# A helical minibinder at the loops and strand edge of a DUF6974 protein

An isoleucine on a loop offers a hydrophobic foothold in an otherwise largely polar site on the target, a bacterial DUF6974 domain-containing protein. The binder is a helical miniprotein of 92 residues. All structures and changes in binding described here come from computation, and none from experiment.

Target sequence: MLINITIQTFISQNELELSVSRWDQVKHEHMPKLHNLGLERYTTSRIWNQKEKHQLAHIFEYKDQNSMEACLPIWGSIEKLWREKITNKTQSFRGVQIDCLDAADTDG

Starting binder: MSEEEERLLELLMEALSDYVEEASEDPENAENTYFYAVSIAKKLGLSEEDAEEFVGESIEDVRESGLGYEEYKARFAGEFVEKYRRYLRRRQ

Co-folded model of the target and the binder:
Amino acid sequence: MLINITIQTFISQNELELSVSRWDQVKHEHMPKLHNLGLERYTTSRIWNQKEKHQLAHIFEYKDQNSMEACLPIWGSIEKLWREKITNKTQSFRGVQIDCLDAADTDG
Amino acid sequence: MSEEEERLLELLMEALSDYVEEASEDPENAENTYFYAVSIAKKLGLSEEDAEEFVGESIEDVRESGLGYEEYKARFAGEFVEKYRRYLRRRQ
Repeated sequence: MLINITIQTFISQNELELSVSRWDQVKHEHMPKLHNLGLERYTTSRIWNQKEKHQLAHIFEYKDQNSMEACLPIWGSIEKLWREKITNKTQSFRGVQIDCLDAADTDG
Repeated sequence: MSEEEERLLELLMEALSDYVEEASEDPENAENTYFYAVSIAKKLGLSEEDAEEFVGESIEDVRESGLGYEEYKARFAGEFVEKYRRYLRRRQ
């Protein structure tokens, strides 16, 4: 599994909340196709322990590198639309999963 | 200068320093930082063309200084603000 962690930084809390709201409005148009191309899970969280910063963390879990590459054009189109209305910076970190320990795996 | 304008100029200076640090080692992230900087400049009232020009020139200023963000801000914030004001006055 390939993991992409993207930190998205905004100029204000209002711009961050606009971004969250816009994604909530359009995510159903995009997620089925992304899942079909191999995006296994997408998690978004608000980062709360970085004072005076307005940031989201996005965690993308792809089946493999080919799946991530297949999704890139879709994310690129979304990013281009976001830049028209929202001032944000992204920084991405990519890695291969080497372990995954799940609470549900604690069989007796 | 308004408090919001001052805040955005400070964010812009930080973004320029980030760009200079990122450009040789992380070109994908540097590209994202460039668009962010231009977007801030536009919110500060510059046209697209003036924003790109102002950001491009300011990147060169930061690169030539050899300073990190805090040192550049401490020494050159006044000159940076004056350059911004010159660009703002250029509009028709």

Initially, binder Leu8, Leu11, Tyr36, Ile40 and Lys43 gather around that isoleucine, target Ile11. The binder's second helix runs along target residues 87 to 94, while its first presents Asp18 and Glu22 to target Lys89. Each round applies swaps to the running best and is judged against it.

## Target Lys89 and its surroundings

Round 1 makes p.Glu22Asp + p.Glu28Tyr, and predicted affinity decreases. Binder Glu22 and Glu28 form salt bridges with target Lys89 and Arg94, respectively, and both are lost. Aspartate keeps the charge but is probably too short, merely brushing target Gln91, while neutral tyrosine only grazes Arg94.

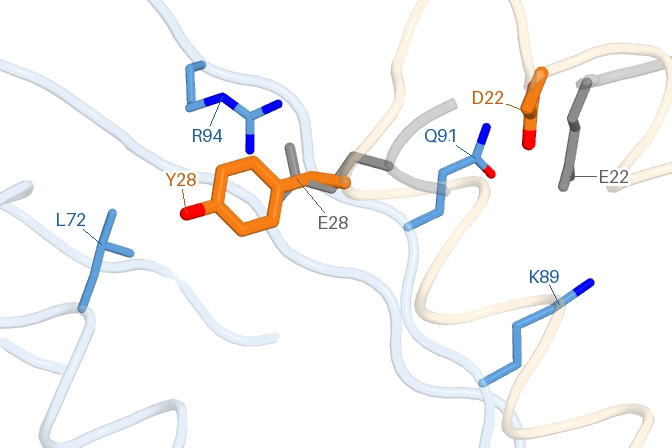
The p.Glu28Tyr + p.Glu22Asp swaps near target Lys89, Gln91 and Arg94, with old side chains gray, new ones orange and target residues blue. These views use one predicted model apiece and draw its polar contacts as dashes; the text follows the consensus of the predictions, so the two can differ.

In round 2, p.Thr33Glu + p.Tyr36Arg is predicted to be severely damaging. Binder Thr33 rests against target Lys89, and Tyr36 spans target Ile11, Thr87, Asn88 and Lys89. The variant has no reliable modelled placement, so the cause is uncertain, though arginine seems ill suited to lying between an isoleucine and a lysine.

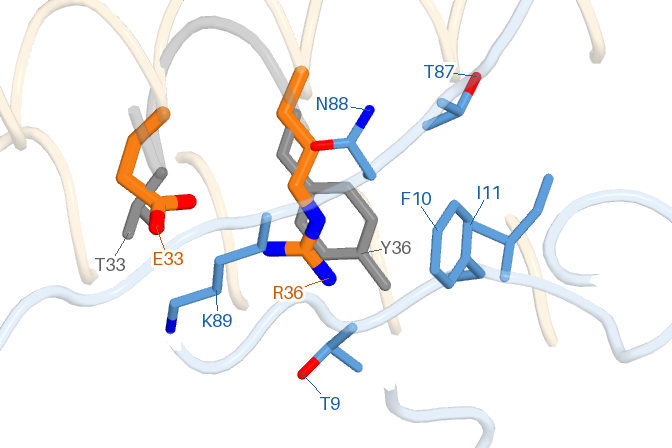
The p.Tyr36Arg + p.Thr33Glu swaps with target Ile11, Thr87, Asn88 and Lys89.

## Target Ile11 and Thr90

Round 3 brings p.Leu11Ile + p.Pro27Glu, and predicted affinity increases. Binder position 11 lies against target Ile11 before and after, and position 27 makes no lasting contact either way. Isoleucine's branching might fit more snugly, but the contacts do not explain the gain or single out either swap. Both are carried forward.

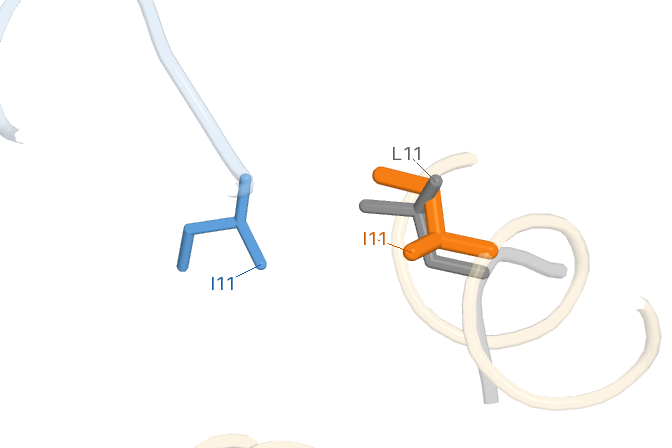
The binder's p.Leu11Ile swap beside target Ile11.

The lone swap of round 4, p.Asn32Ser, is predicted to be advantageous. Binder Asn32 hydrogen-bonds to target Thr90; serine preserves that interaction and also engages the threonine's backbone. Its compact hydroxyl side chain probably sits better against the strand. Ser32 joins the running best.

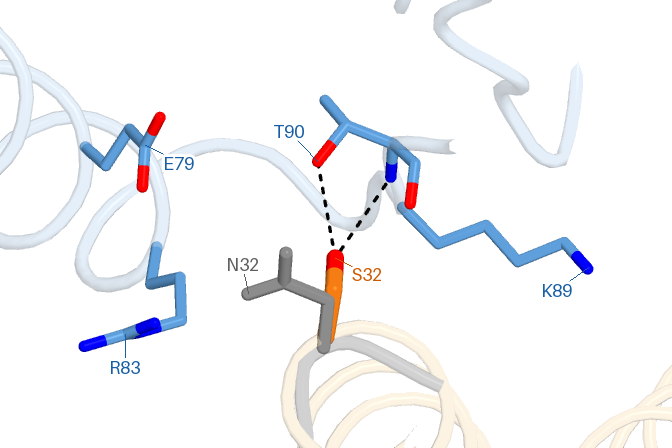
The p.Asn32Ser swap near target Arg83, Lys89 and Thr90.

Round 5 tries p.Ile11Phe + p.Asp18Thr, which is expected to hurt. The binder's new phenylalanine still meets target Ile11, but Thr18 only skims target Lys89, where aspartate forms a salt bridge. The missing charge is a plausible cause, although the bulkier ring may contribute.

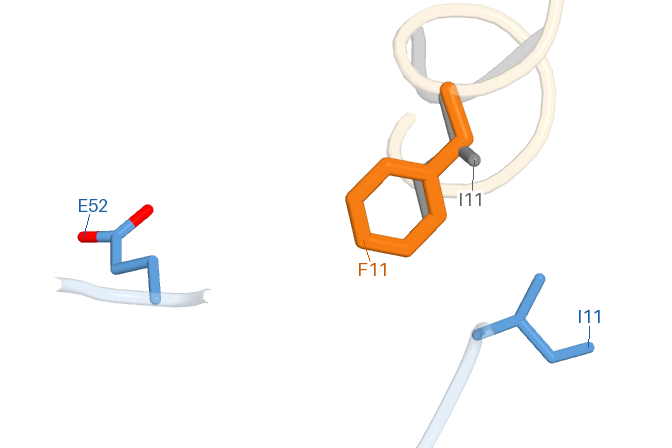
The binder's p.Ile11Phe swap near target Ile11 and Glu52.

## The second helix and the outer surface

With p.Glu28Tyr + p.Tyr36Leu + p.Lys43Ala in round 6, predicted affinity decreases sharply. Binder positions 36 and 43 both lose target Ile11, the salt bridge from Lys43 to target Glu15 disappears, and binder Ser39 leaves target Thr87. Tyr28 trades target Arg94 for Glu79, Thr90 and Ser92, while binder Asp26 takes over Arg94. These new contacts apparently cannot compensate.

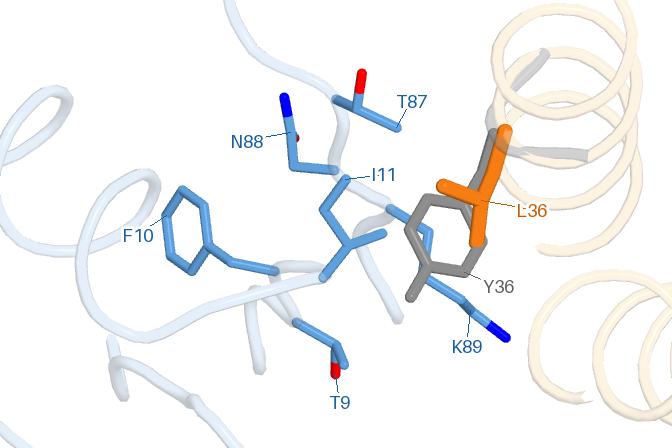
The p.Tyr36Leu swap with target Ile11, Thr87, Asn88 and Lys89.

Round 7, p.Glu25Lys + p.Lys42Ile + p.Arg91Ser, is expected to help. None of these binder positions touches the target consistently, before or after, so the contacts offer no explanation. An indirect effect on the binder's fold is conceivable. All three swaps stay in the running best.

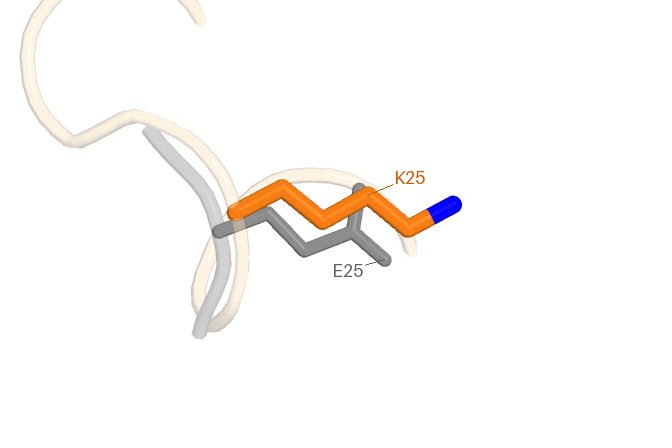
The p.Glu25Lys swap, with no target residue near enough to draw.

## Around target Ile11 and Thr87

Round 8 combines p.Leu8Arg + p.Glu22Phe + p.Lys43Pro and is predicted to be highly damaging. Binder Arg8 scarcely reaches target Ile11, which leucine contacts, and Phe22 forfeits the salt bridge to target Lys89. Pro43 gives up target Ile11 and Glu15. Proline may also distort the helix, which would fit the loss of binder Ser39's hydrogen bond to target Thr87.

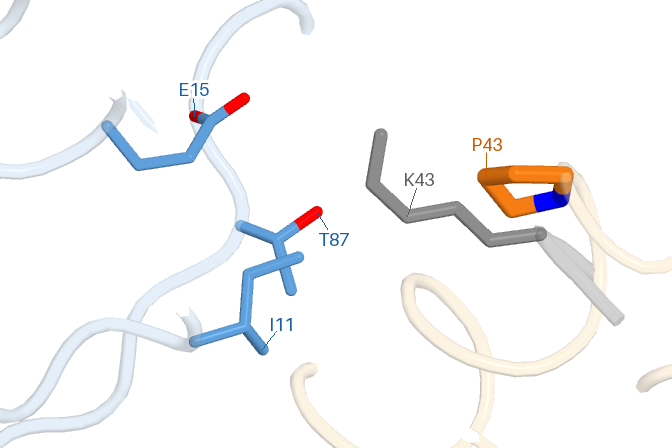
The p.Lys43Pro swap near target Ile11, Glu15 and Thr87.

In round 9, p.Glu14Lys + p.Tyr36His brings a steep decrease in predicted affinity. Binder Glu14 pairs with target Lys53 in the running best, and reversing its charge ends that contact. His36 holds target Thr87, Asn88 and Lys89 and adds a hydrogen bond to the Asn88 backbone, but the smaller ring misses target Ile11. Either loss could matter.

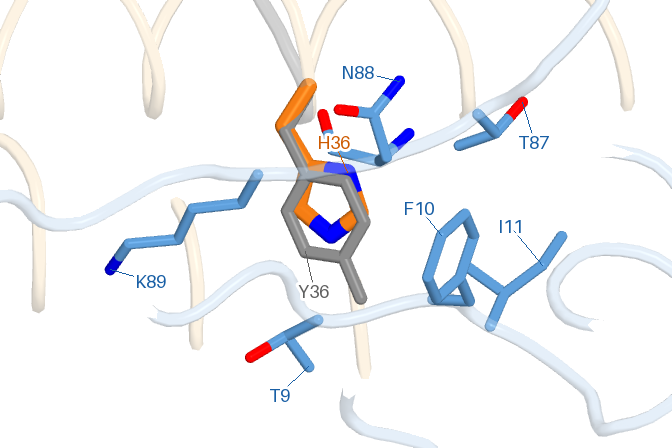
The p.Tyr36His swap with target Ile11, Thr87, Asn88 and Lys89.

Round 10 introduces p.Leu8Val + p.Thr33Tyr + p.Ser39Gln, which is expected to hurt considerably. Binder Tyr33 stays against target Lys89, and Gln39 redirects hydrogen bonding from target Thr87 to the backbone of Arg83 and Ile86. The shorter Val8 loses target Ile11, as do binder Arg7 and Ile11, and the salt bridge to target Lys53 breaks. This suggests that the first helix pulls away.

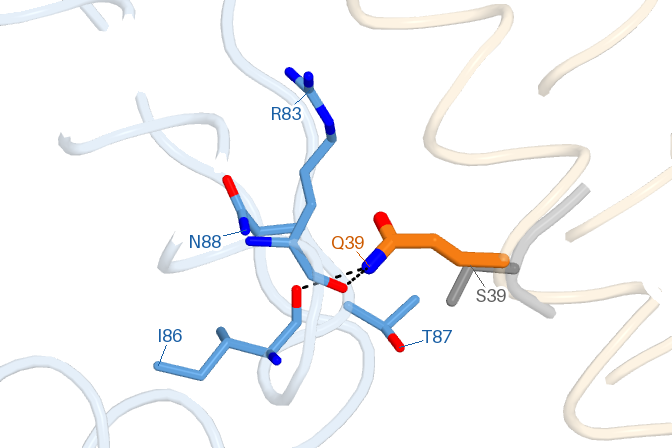
The p.Ser39Gln swap near target Arg83, Ile86 and Thr87.

Round 11 tests p.Tyr36Asn alone, and predicted affinity decreases greatly. The small, polar asparagine retains target Asn88 and Lys89 but loses Ile11 and Thr87. Binder Leu8, Glu22 and Thr33 also lose their contacts, though Asp26 gains a salt bridge to target Arg94. The tyrosine therefore appears to help seat both helices.

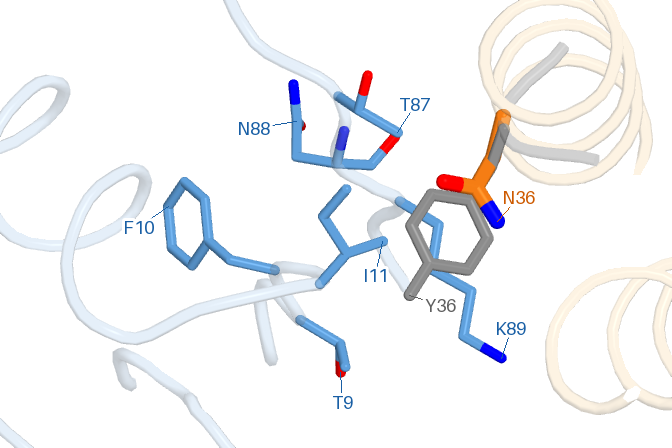
The p.Tyr36Asn swap with target Ile11, Thr87, Asn88 and Lys89.

## Along the target strand

Round 12 makes p.Ile11Leu + p.Glu27Pro + p.Ser32Asn, a combination predicted to be very damaging. It undoes rounds 3 and 4. Binder Leu11 still touches target Ile11 and Pro27 has no regular partner, while Asn32 keeps a hydrogen bond to target Thr90 but loses its backbone. That loss agrees with round 4, though it may be only part of the cause.

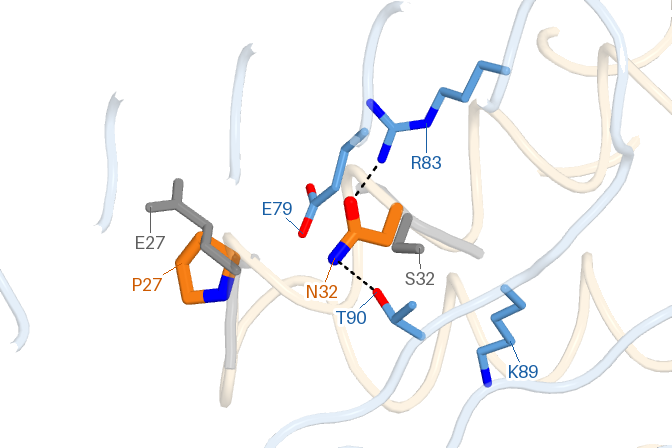
The p.Ser32Asn + p.Glu27Pro swaps, with target Arg83, Lys89 and Thr90.

For round 13, the swaps are p.Glu28Gln + p.Tyr36Gly, and they are expected to hurt badly. How this variant sits on the target is unresolved. Glutamine lacks the charge that pairs with target Arg94, while glycine removes the ring spanning target Ile11 and Lys89 and may loosen the helix.

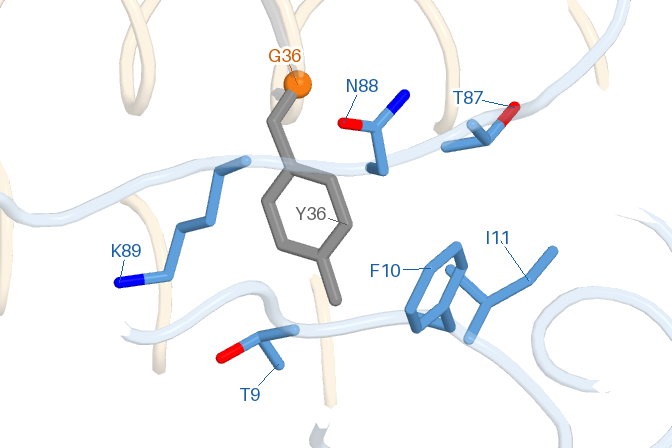
The p.Tyr36Gly variant laid onto the earlier design's pose, with target Ile11, Thr87, Asn88 and Lys89.

Predicted affinity decreases with p.Glu22Gln in round 14. Glutamine is about the size of glutamate, yet the salt bridge to target Lys89 gives way to a glancing contact with target Gln91. Together with the aspartate of round 1, this suggests that binder position 22 needs both charge and reach.

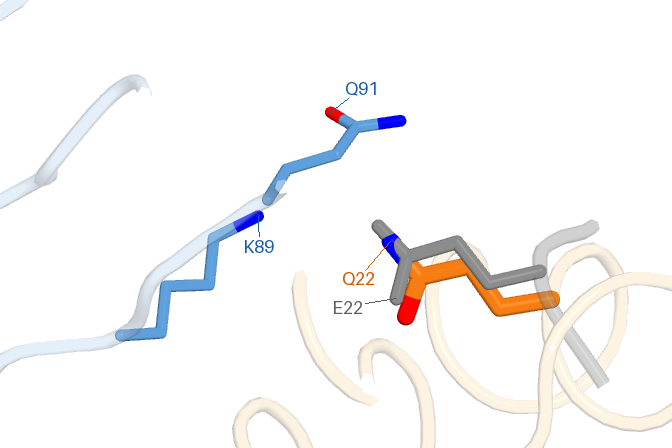
The p.Glu22Gln swap near target Lys89 and Gln91.

## Between the target's loops and strand

Round 15 applies p.Asp18Glu + p.Tyr36Gln + p.Ile40Tyr and is predicted to be strongly damaging. In the running best, binder Asp18 pairs with target Lys89, while Tyr36 and Ile40 cover target Ile11. No dependable complex emerges for the variant. Losing the ring at 36 and adding bulk at 40 could each spoil the fit.

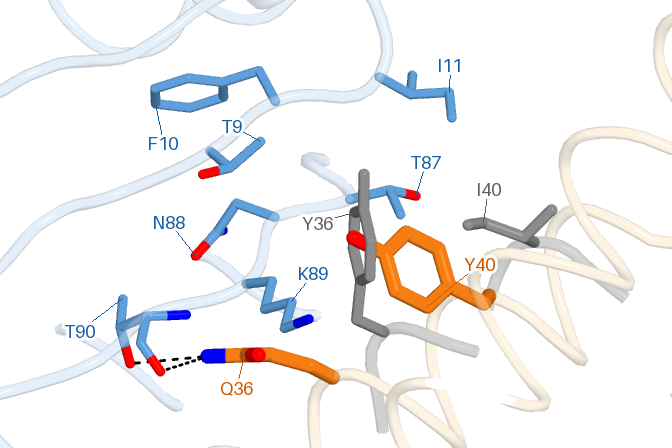
The p.Tyr36Gln + p.Ile40Tyr swaps with target Ile11, Thr87, Lys89 and Thr90.

Under p.Ser32Thr + p.Tyr36Arg + p.Ile40Arg in round 16, predicted affinity decreases markedly. The variant's position is again uncertain, so whether threonine can match serine at target Thr90 is unknown. The arginines replace hydrophobic cover for target Ile11 with positive charge near target Lys89, probably a poor exchange.

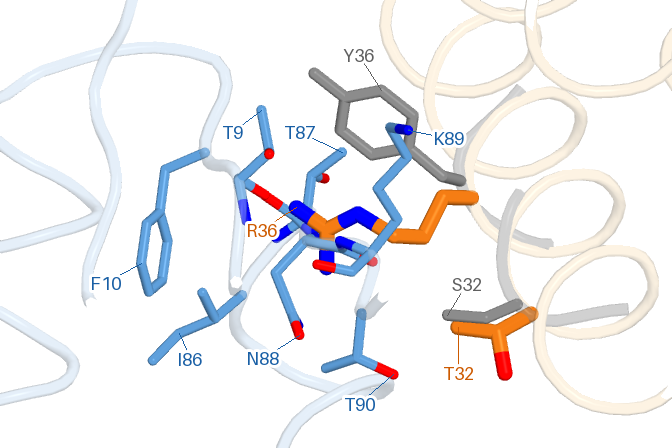
The p.Tyr36Arg + p.Ser32Thr variant laid onto the earlier design's pose, with target Thr87, Asn88, Lys89 and Thr90.

Round 17, p.Leu8Trp + p.Asn29Arg, is expected to hurt substantially. Binder Arg29 keeps the hydrogen bond to the backbone of target Ser92 but leaves target Gln91, and binder Glu28 parts from target Arg94. Trp8 still touches target Ile11, yet binder Ile11 and Tyr36 no longer do, perhaps because the large indole crowds them out.

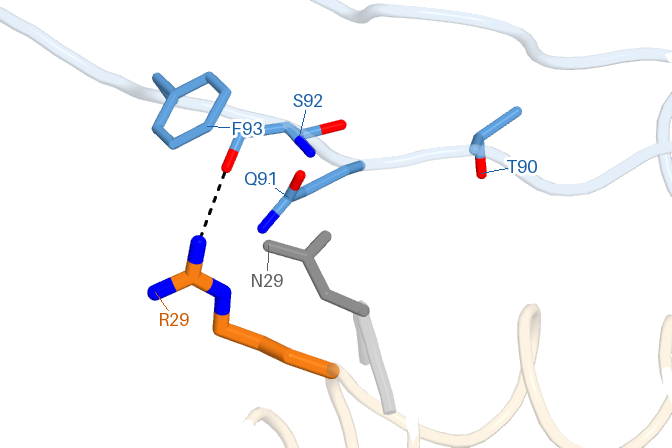
The p.Asn29Arg swap near target Thr90, Gln91 and Ser92.

In round 18, p.Tyr36Leu by itself causes a large decrease in predicted affinity. Leucine retains target Thr87, Asn88 and Lys89 but misses target Ile11. Binder Leu8 loses that isoleucine too, and binder Ser39 leaves Thr87. Hydrophobicity alone seems insufficient without tyrosine's length and flat ring, and this swap may account for much of the loss in round 6.

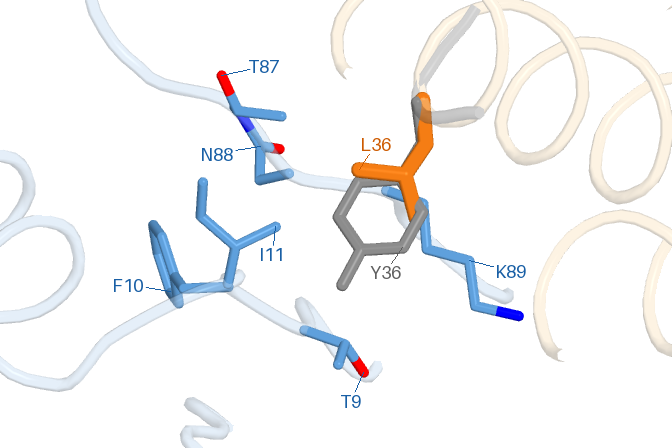
The p.Tyr36Leu swap beside target Ile11, Thr87, Asn88 and Lys89.

## The assembled interface

The best design overall is that of round 7, carrying p.Leu11Ile + p.Glu25Lys + p.Pro27Glu + p.Asn32Ser + p.Lys42Ile + p.Arg91Ser. Its predicted affinity is far above that of the starting binder, and its interface is modelled with confidence.

Final binder: MSEEEERLLEILMEALSDYVEEASKDEENAESTYFYAVSIAIKLGLSEEDAEEFVGESIEDVRESGLGYEEYKARFAGEFVEKYRRYLRRSQ

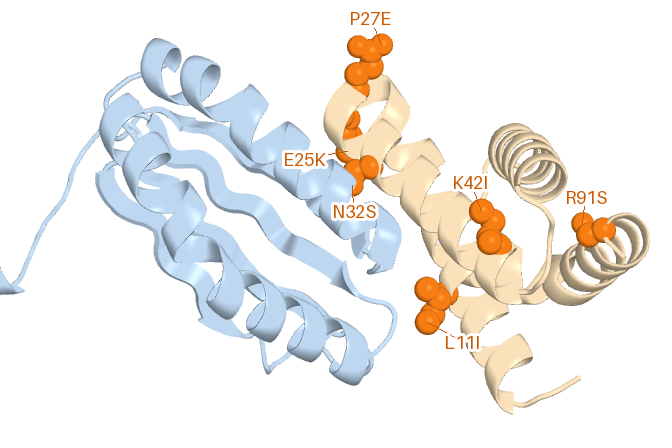
The whole final complex, with the target pale blue, the binder pale orange and side chains that differ from the start as orange spheres.

Against this target, the predictions favor a tyrosine at binder position 36, reaching from target Ile11 across Thr87, Asn88 and Lys89. Every variant replacing it fares much worse, including those with asparagine or leucine as the only swap. Binder Leu8, Ile11, Ile40 and Lys43 complete the cover over target Ile11, although their individual contributions are not isolated.

Along the target's polar stretch, the predictions favor small hydrogen-bonding side chains: most clearly binder Ser32 at Thr90, with Ser39 at Thr87 and Asn29 at the Ser92 backbone also retained. They favor complementary charges as well, with binder Glu22 and Asp18 facing Lys89, Glu28 facing Arg94, Glu14 facing Lys53 and Lys43 facing Glu15. Of these, only Glu22 is tested alone. The changes to avoid, on this computed evidence, are removing the tyrosine ring, neutralizing the acids around target Lys89, and uncovering or crowding target Ile11.